Editing a minibinder against a bacterial Novel toxin 17 domain-containing protein

The target is a Novel toxin 17 domain-containing protein from bacteria: MAKAECDKSRNSRKAKIKAAGLPTKGKIRYVPPSKWKPSSPLPRGSNKGYLDKFGNEWTKGPSRTQGQAFEWDVQLSTTGKKQLGWATRDGSHLNISLDGRITHK

The starting minibinder is: NEEEDEEDEREAEQQAREALAQIRRVARQMQQAAQGQGEELAALRRELLRALGYYYYLLGVLEFDREERRARAQ

Computed backbone of the complex, before any changes:
Amino acid sequence: MAKAECDKSRNSRKAKIKAAGLPTKGKIRYVPPSKWKPSSPLPRGSNKGYLDKFGNEWTKGPSRTQGQAFEWDVQLSTTGKKQLGWATRDGSHLNISLDGRITHK
Amino acid sequence: NEEEDEEDEREAEQQAREALAQIRRVARQMQQAAQGQGEELAALRRELLRALGYYYYLLGVLEFDREERRARAQ
């Protein structure tokens, strides 16, 4: 009984991430910082977006995908630029759909 | 759930294996192009940095998926 509830509580990391609309699958997805605990709100950056494990900041923007209400504008950190700069047009931003696809041309 | 976490981990592992394979392919091409044009070598260096960057990103993603799977096993 209590162990099953702890297992559900452990799963709440992905549940909170999904509830925010952040992608948990796909080519580029959101991964929370290692120190974050699901009893707390997801951490926020200076632009009030969600901070990920690598210091990138995810904010909502207009969708480029039919059927999706919004998509994610990902401002890359210094680490994120080294990891994912190849995927950007400008070296610093990504646009990511709700299903983890790069949506900018 | 546990099946979803296992699938997510498998996907991240496959993506990381593919990125590592790309690193190996580009490195071999750079060795073969060592006597080639400077522009060719520069292009291969960019491809290598791209593959290395994505690989390290995927290692970070894989770490999270493995944490999720380990937490369920306890």
């Amino acid at each position: 009984m209590a162990k099953a509830e702890c297992d559900k509580s452990r799963n709440s990391r992905k549940a909170k991430i999904k509830a925010a609309g952040l992608p948990t699958k796909g080519k580029i997805r959101y991964v929370p910082p290692s120190k974050w605990k699901p009893s707390s709100p997801l951490p926020r950056g200076s632009n009030k977006g969600y901070l990920d494990k690598f210091g990138n900041e995810w904010t909502k923007g207009p969708s480029r995908t039919q059927g999706q209400a919004f998509e994610w504008d990902v401002q890359l950190s210094t680490t994120g630029k080294k990891q994912l700069g190849w995927a950007t047009r400008d070296g610093s931003h990504l646009n990511i759909s709700l299903d983890g696809r790069i949506t900018h041309k | 759930n546990e099946e979803e976490d296992e699938e997510d981990e498998r996907e991240a592992e496959q993506q990381a294996r593919e990125a590592l394979a790309q690193i190996r392919r580009v490195a071999r091409q750079m060795q073969q192009a060592a006597q080639g044009q400077g522009e060719e070598l520069a292009a291969l260096r960019r491809e290598l940095l791209r593959a290395l960057g994505y690989y390290y990103y995927l290692l970070g993603v894989l770490e999270f998926d493995r944490e999720e799977r380990r937490a369920r096993a306890q």

All structures and binding effects here are computed rather than measured, and may be mistaken.

What happens when the starting binder receives D8E, Q15L and D65E? Predicted binding is improved, and this candidate becomes the parent sequence. The binder's D8 forms salt bridges with target K14 and K25. The longer E8 pairs with target K14 and K18, rests against K25, and hydrogen-bonds to T24 and, through its own backbone, to R29. Binder E65 keeps the bridge to target R29 and adds one to K14, while binder L15, like the glutamine it replaces, only grazes the surface. The binder's E11 also engages target G26 and R29. Longer acids may reach this basic patch more easily, though no single edit can take the credit.

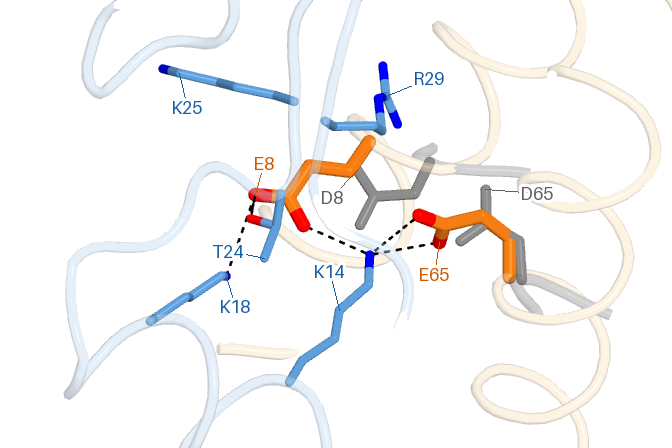
Binder edits D8E and D65E are shown with old side chains in gray, new ones in orange, and target K14, K18, T24, K25 and R29 in blue. Each close-up shows one of several predicted models, with close polar atoms joined by dashes; the discussion ignores those that don't recur across predictions.

What does G53A do in the binder's second helix? Predicted binding is unchanged, so the parent sequence stays. Glycine only brushes target K82 and Q83, whereas the added methyl group sits against Q83. Binder Y56 also meets that residue, but binder Y54 loses its backbone hydrogen bond to it, so gains and losses may cancel.

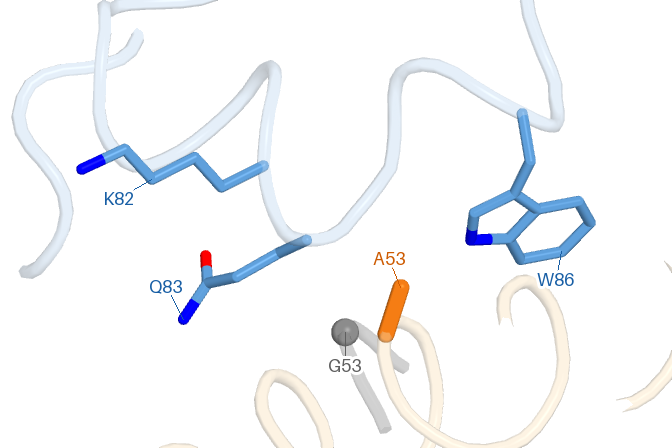
Binder edit G53A appears beside target K82, Q83 and W86.

How does a candidate with L15M, A42Q and Y54L fare? The set is predicted to be tolerated, without benefit, and is not kept. Binder Y54 lies against target K27, L84 and W86 and hydrogen-bonds to the backbones of K27 and Q83. Leucine retains only the W86 contact and the Q83 bond. Binder M15 settles onto target G26 and K27, perhaps compensating, while binder position 42 has no lasting contact.

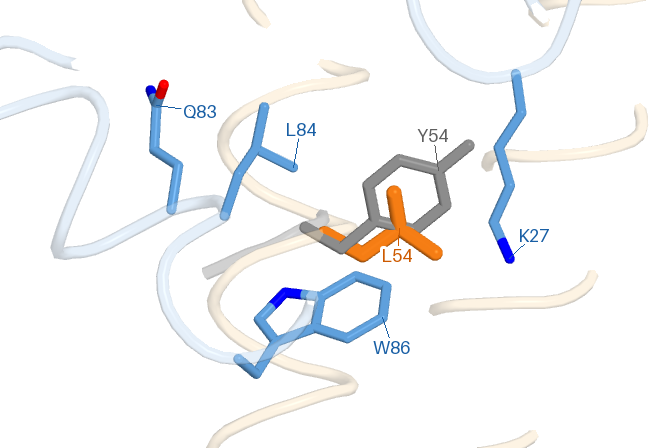
Binder edit Y54L is shown with target K27, Q83, L84 and W86.

What about Y57D, V61L and F64L together? They are predicted to be severely damaging and are dropped. In the parent sequence, Y57 nestles among target I28, F54, Q83 and L84 and hydrogen-bonds to the R29 backbone. Binder V61 covers target R29 and V31, and binder F64 covers target R13, K14, V31 and P32. The candidate cannot be placed reliably, so its contacts are unknown. A charge in the largely nonpolar site of Y57 is a plausible cause, but is not tested alone.

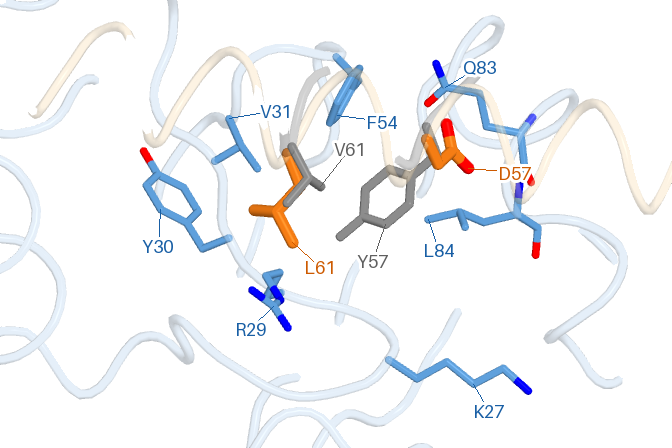
Binder edits Y57D and V61L are laid onto the parent sequence's pose near target R29, V31, F54, Q83 and L84.

Does E65A change anything? Predicted affinity stays about level, and the parent sequence keeps E65. Alanine gives up the salt bridges to target K14 and R29. Both have other acidic partners on the binder, which may explain why the loss matters so little.

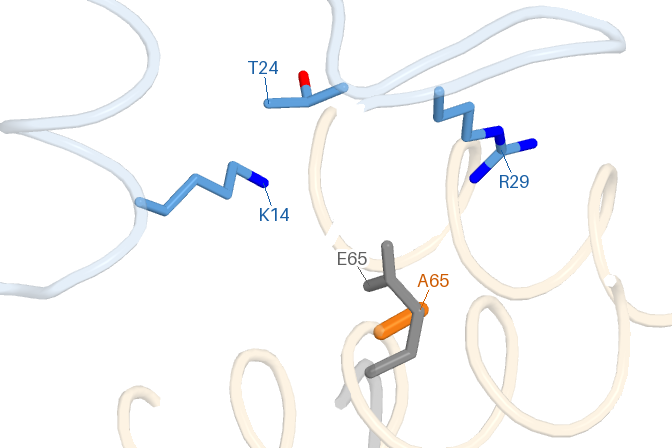
Binder edit E65A appears with target K14, T24 and R29.

What follows from E8H, Y57V and V61W? Predicted affinity is much lower, and the edits are discarded. Binder H8 offers a hydrogen bond to target K14 in place of salt bridges to K14 and K18. Binder V57 loses target I28 and the R29 backbone bond, although binder W61 picks up both. The bridge from binder E63 to target K53 also disappears. Lost charge pairing and rearranged packing could each contribute.

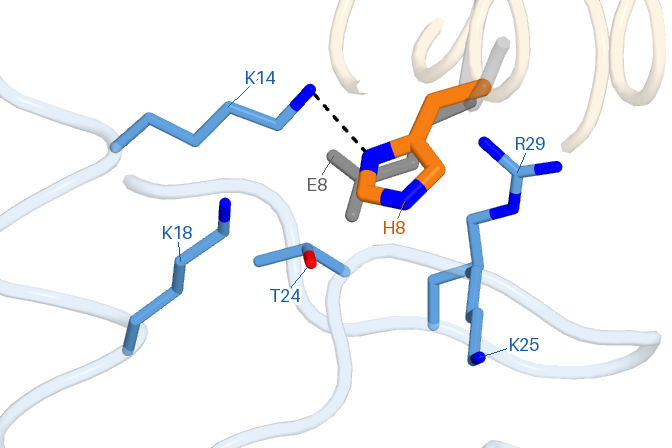
Binder edit E8H is drawn among target K14, K18, T24, K25 and R29.

How does the parent sequence respond to E68L? Predicted binding is essentially unchanged, and the edit is not adopted. Leucine lies along target R13 and K14 as the glutamate does, but the salt bridges from binder positions 67 and 68 to target R13 are lost. A new contact between binder F64 and target I17 may offset this.

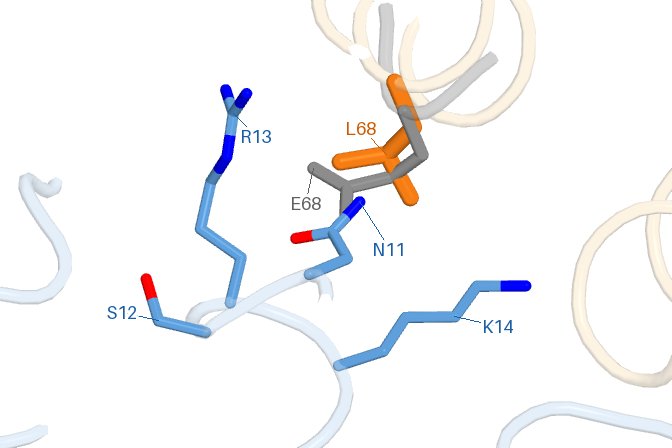
Binder edit E68L is shown near target N11, S12, R13 and K14.

What is the effect of E11D, Y54M and F64D? The combination is predicted to weaken binding greatly and is set aside. Binder D11 preserves the links to target G26 and R29. Binder M54 touches target K27, I28 and W86 but loses L84 and both hydrogen bonds. Binder D64 gains a salt bridge to target R13, yet of the phenylalanine's packing partners only target V31 remains. Removing two aromatic rings probably costs more than that bridge returns.

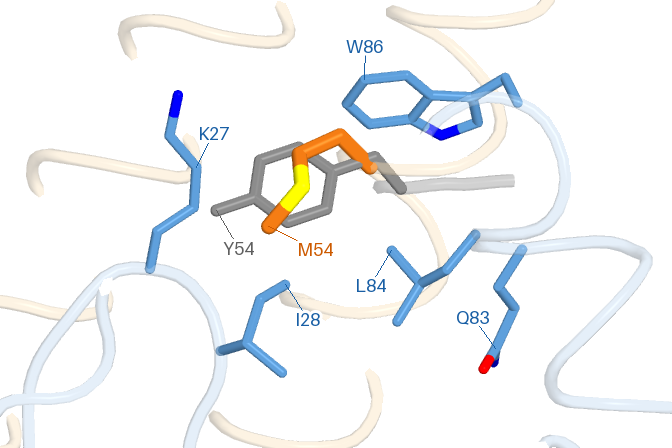
Binder edit Y54M appears with target K27, I28, Q83, L84 and W86.

What does Q29L do in the binder's first helix? It is predicted to strengthen binding substantially, and this candidate becomes the parent sequence. Neither glutamine nor leucine makes a persistent contact with the target, so the contacts do not explain the gain. Leucine might stabilize the helix or the binder's own fold, but that is conjecture.

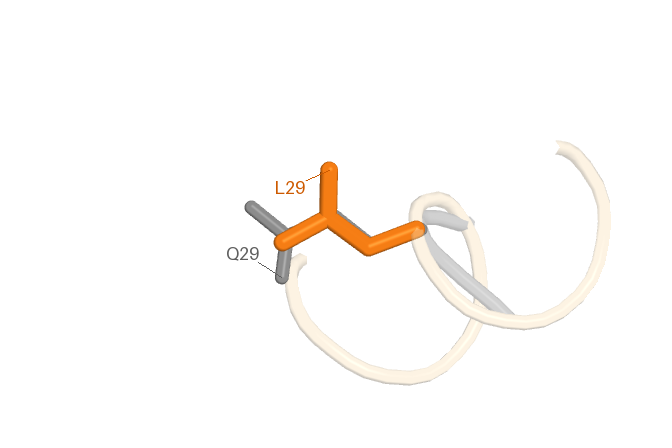
Binder edit Q29L is shown with no target residue near enough to draw.

Where do Q32R, R50E and F64Y lead? Predicted binding is sharply reduced, so the parent sequence stands. Binder position 32 stays out of contact, and binder E50 leans on target W86 as the arginine does. Binder Y64 keeps target V31 and P32 but leaves R13 and K14. The binder shifts, and its E4, D5 and E8 all lose their bridges to target K18. The added hydroxyl may fit poorly, though the two charge changes could also be responsible.

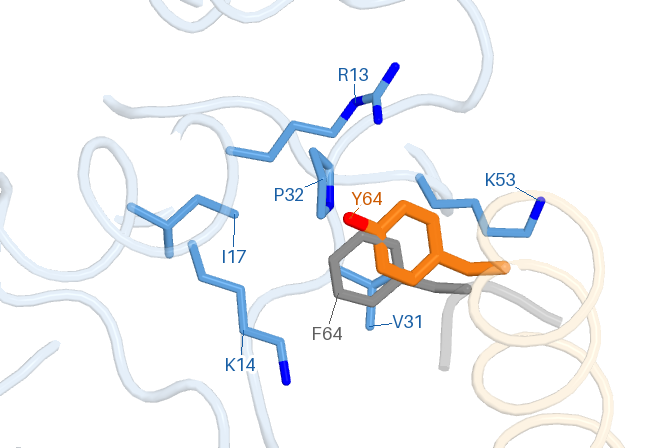
Binder edit F64Y is drawn with target R13, K14, I17, V31, P32 and K53.

What happens with E8K? This edit is predicted to diminish binding greatly and is rejected. Lysine keeps the hydrogen bonds to target T24 and R29, but forfeits the salt bridges to K14 and K18 and brings a positive charge close to K18. Since the edit stands alone, it suggests that charge matters at this position.

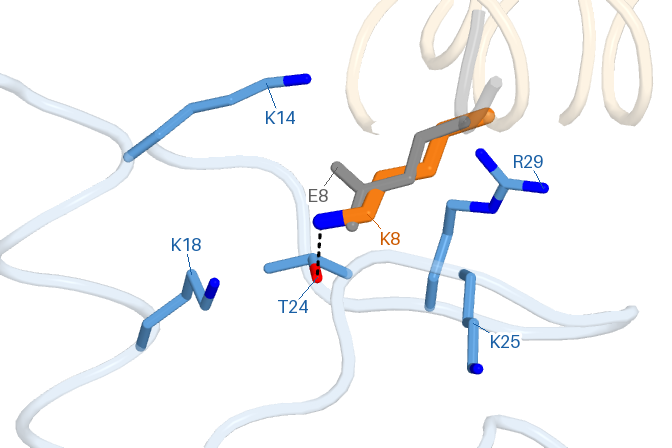
Binder edit E8K appears among target K14, K18, T24, K25 and R29.

And with E8R? Predicted affinity is again far lower, and the parent sequence retains E8. Arginine also preserves the hydrogen bonds, but places its positive charge near both target K14 and K18, where glutamate forms salt bridges. Together with the lysine result, this points to repulsion replacing attraction.

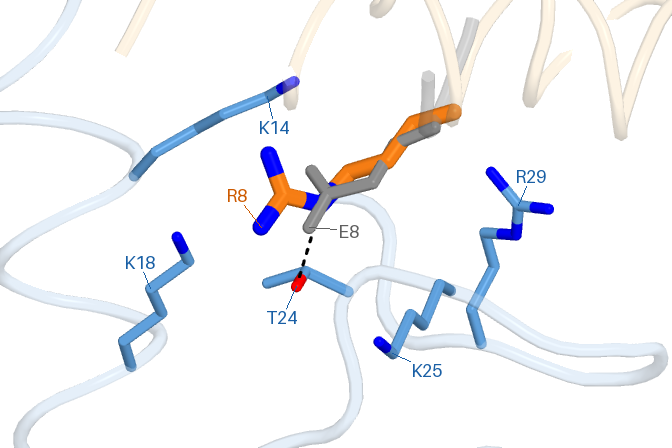
Binder edit E8R is shown beside target K14, K18, T24, K25 and R29.

What comes of L41Q in the binder's second helix? The edit is predicted to be tolerated, with no advantage, and is not carried forward. Neither side chain has a stable contact with the target, which is consistent with the neutral result.

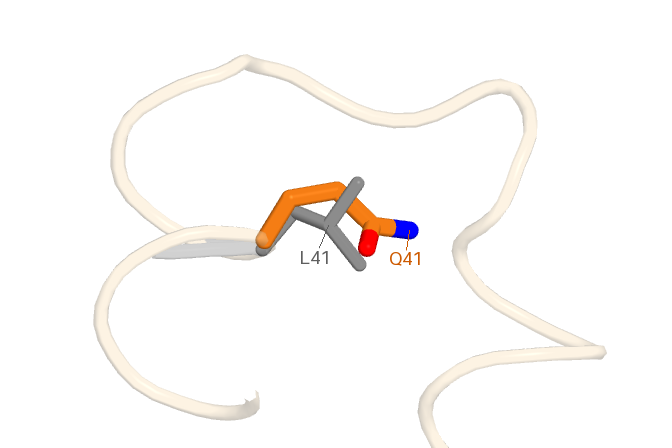
Binder edit L41Q appears without any target residue close enough to show.

What does E68L do now that the parent sequence carries Q29L? Here it is predicted to be strongly damaging, so E68 stays. Leucine again rests on target R13 and K14 without the R13 salt bridge. This time binder E4, D5 and E8 also lose their bridges to target K18, while binder E7 gains one to target K25. These wider losses may account for the difference, although the contacts do not reveal why Q29L would alter the response. An edit that is neutral in one sequence need not be neutral in a close relative.

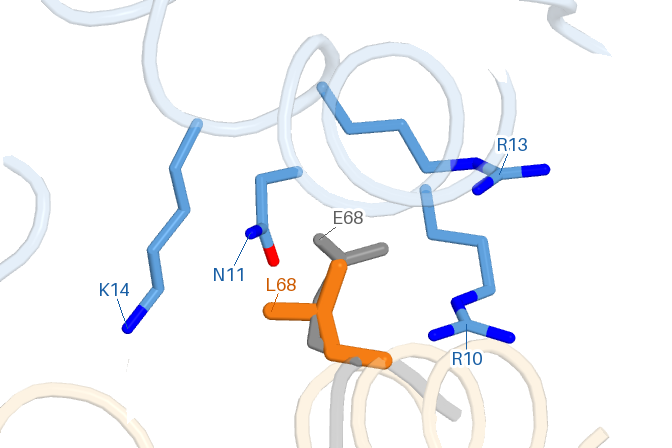
Binder edit E68L is drawn near target R10, N11, R13 and K14.

How does A71E fare near the end of the binder? Predicted binding is about the same, and the alanine is retained. Target R10 is nearby, but neither alanine nor glutamate holds a contact with it. An extra acid seems to add little without a steady partner.

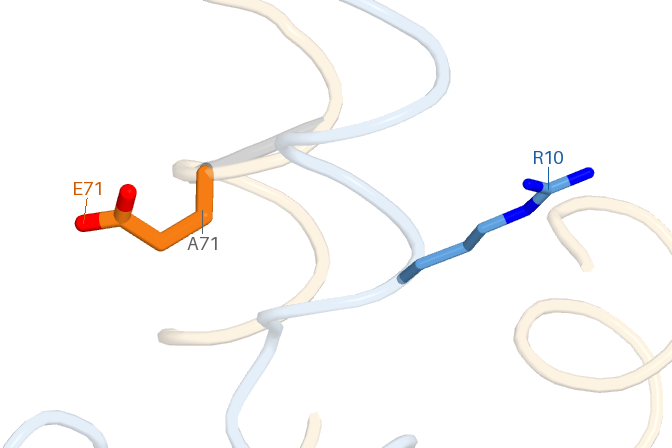
Binder edit A71E is shown with target R10.

What results from Q31R, R50E and Y54M? Predicted affinity falls a long way, and none of the edits is kept. Binder position 31 remains off the interface, and binder position 50 still touches target W86. Binder M54 retains only packing against target K27, losing L84, W86 and both hydrogen bonds. Binder D5 and E8 also let go of target K18. R50E and Y54M each appear in two candidates with much weaker predicted binding, but neither is tested alone.

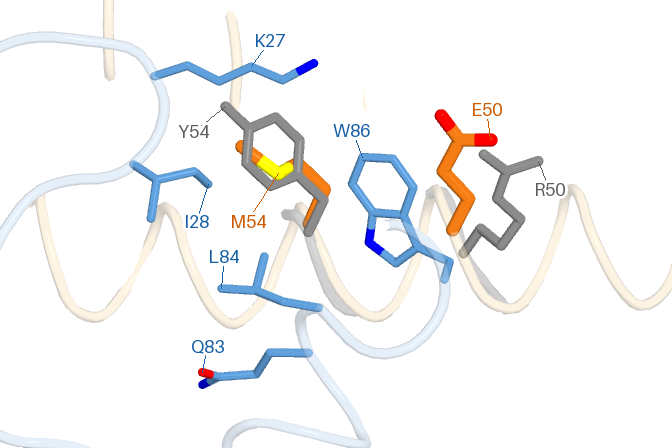
Binder edits Y54M and R50E appear with target K27, I28, Q83, L84 and W86.

The best design overall carries D8E, Q15L, Q29L and D65E, and its predicted binding is much improved over the start, with a confidently modelled interface. Its sequence is: NEEEDEEEEREAEQLAREALAQIRRVARLMQQAAQGQGEELAALRRELLRALGYYYYLLGVLEFEREERRARAQ

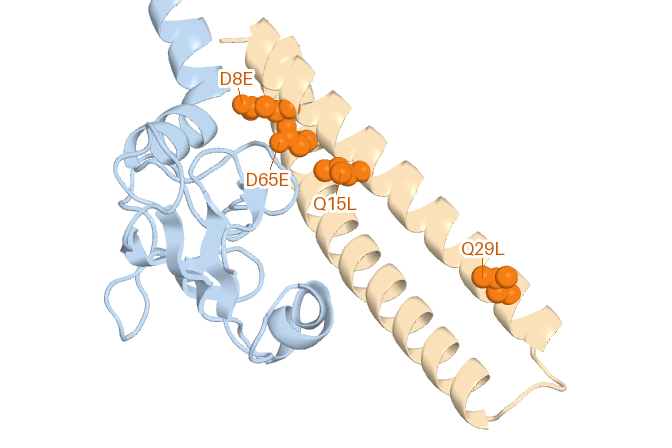
The whole final complex shows the target in pale blue and the binder in pale orange, with side chains that differ from the start as orange spheres.

For this target, the predictions favor acidic side chains around an aromatic and nonpolar center. On the binder's first helix, the clearest preference is for glutamate at position 8, facing target K14 and K18, with binder E4, D5 and E11 supplying further salt bridges. On the second helix, binder Y54 and Y57 combine packing with hydrogen bonds to the target backbone, while binder V61 and F64 cover the patch around target V31. The evidence for these four comes from combined edits, and leucine at binder position 54 is tolerated in one such set. Binder E63 pairs with target K53, and binder E67 and E68 with target R13, whereas the bridges of binder E65 appear dispensable where tested. Away from the interface, leucine is strongly favored over glutamine at binder position 29.

The predictions argue against a positive charge at binder position 8, and against E68L once Q29L is present. They also disfavor combinations that replace the binder's Y57 or F64, or that draw its first-helix acids away from target K18.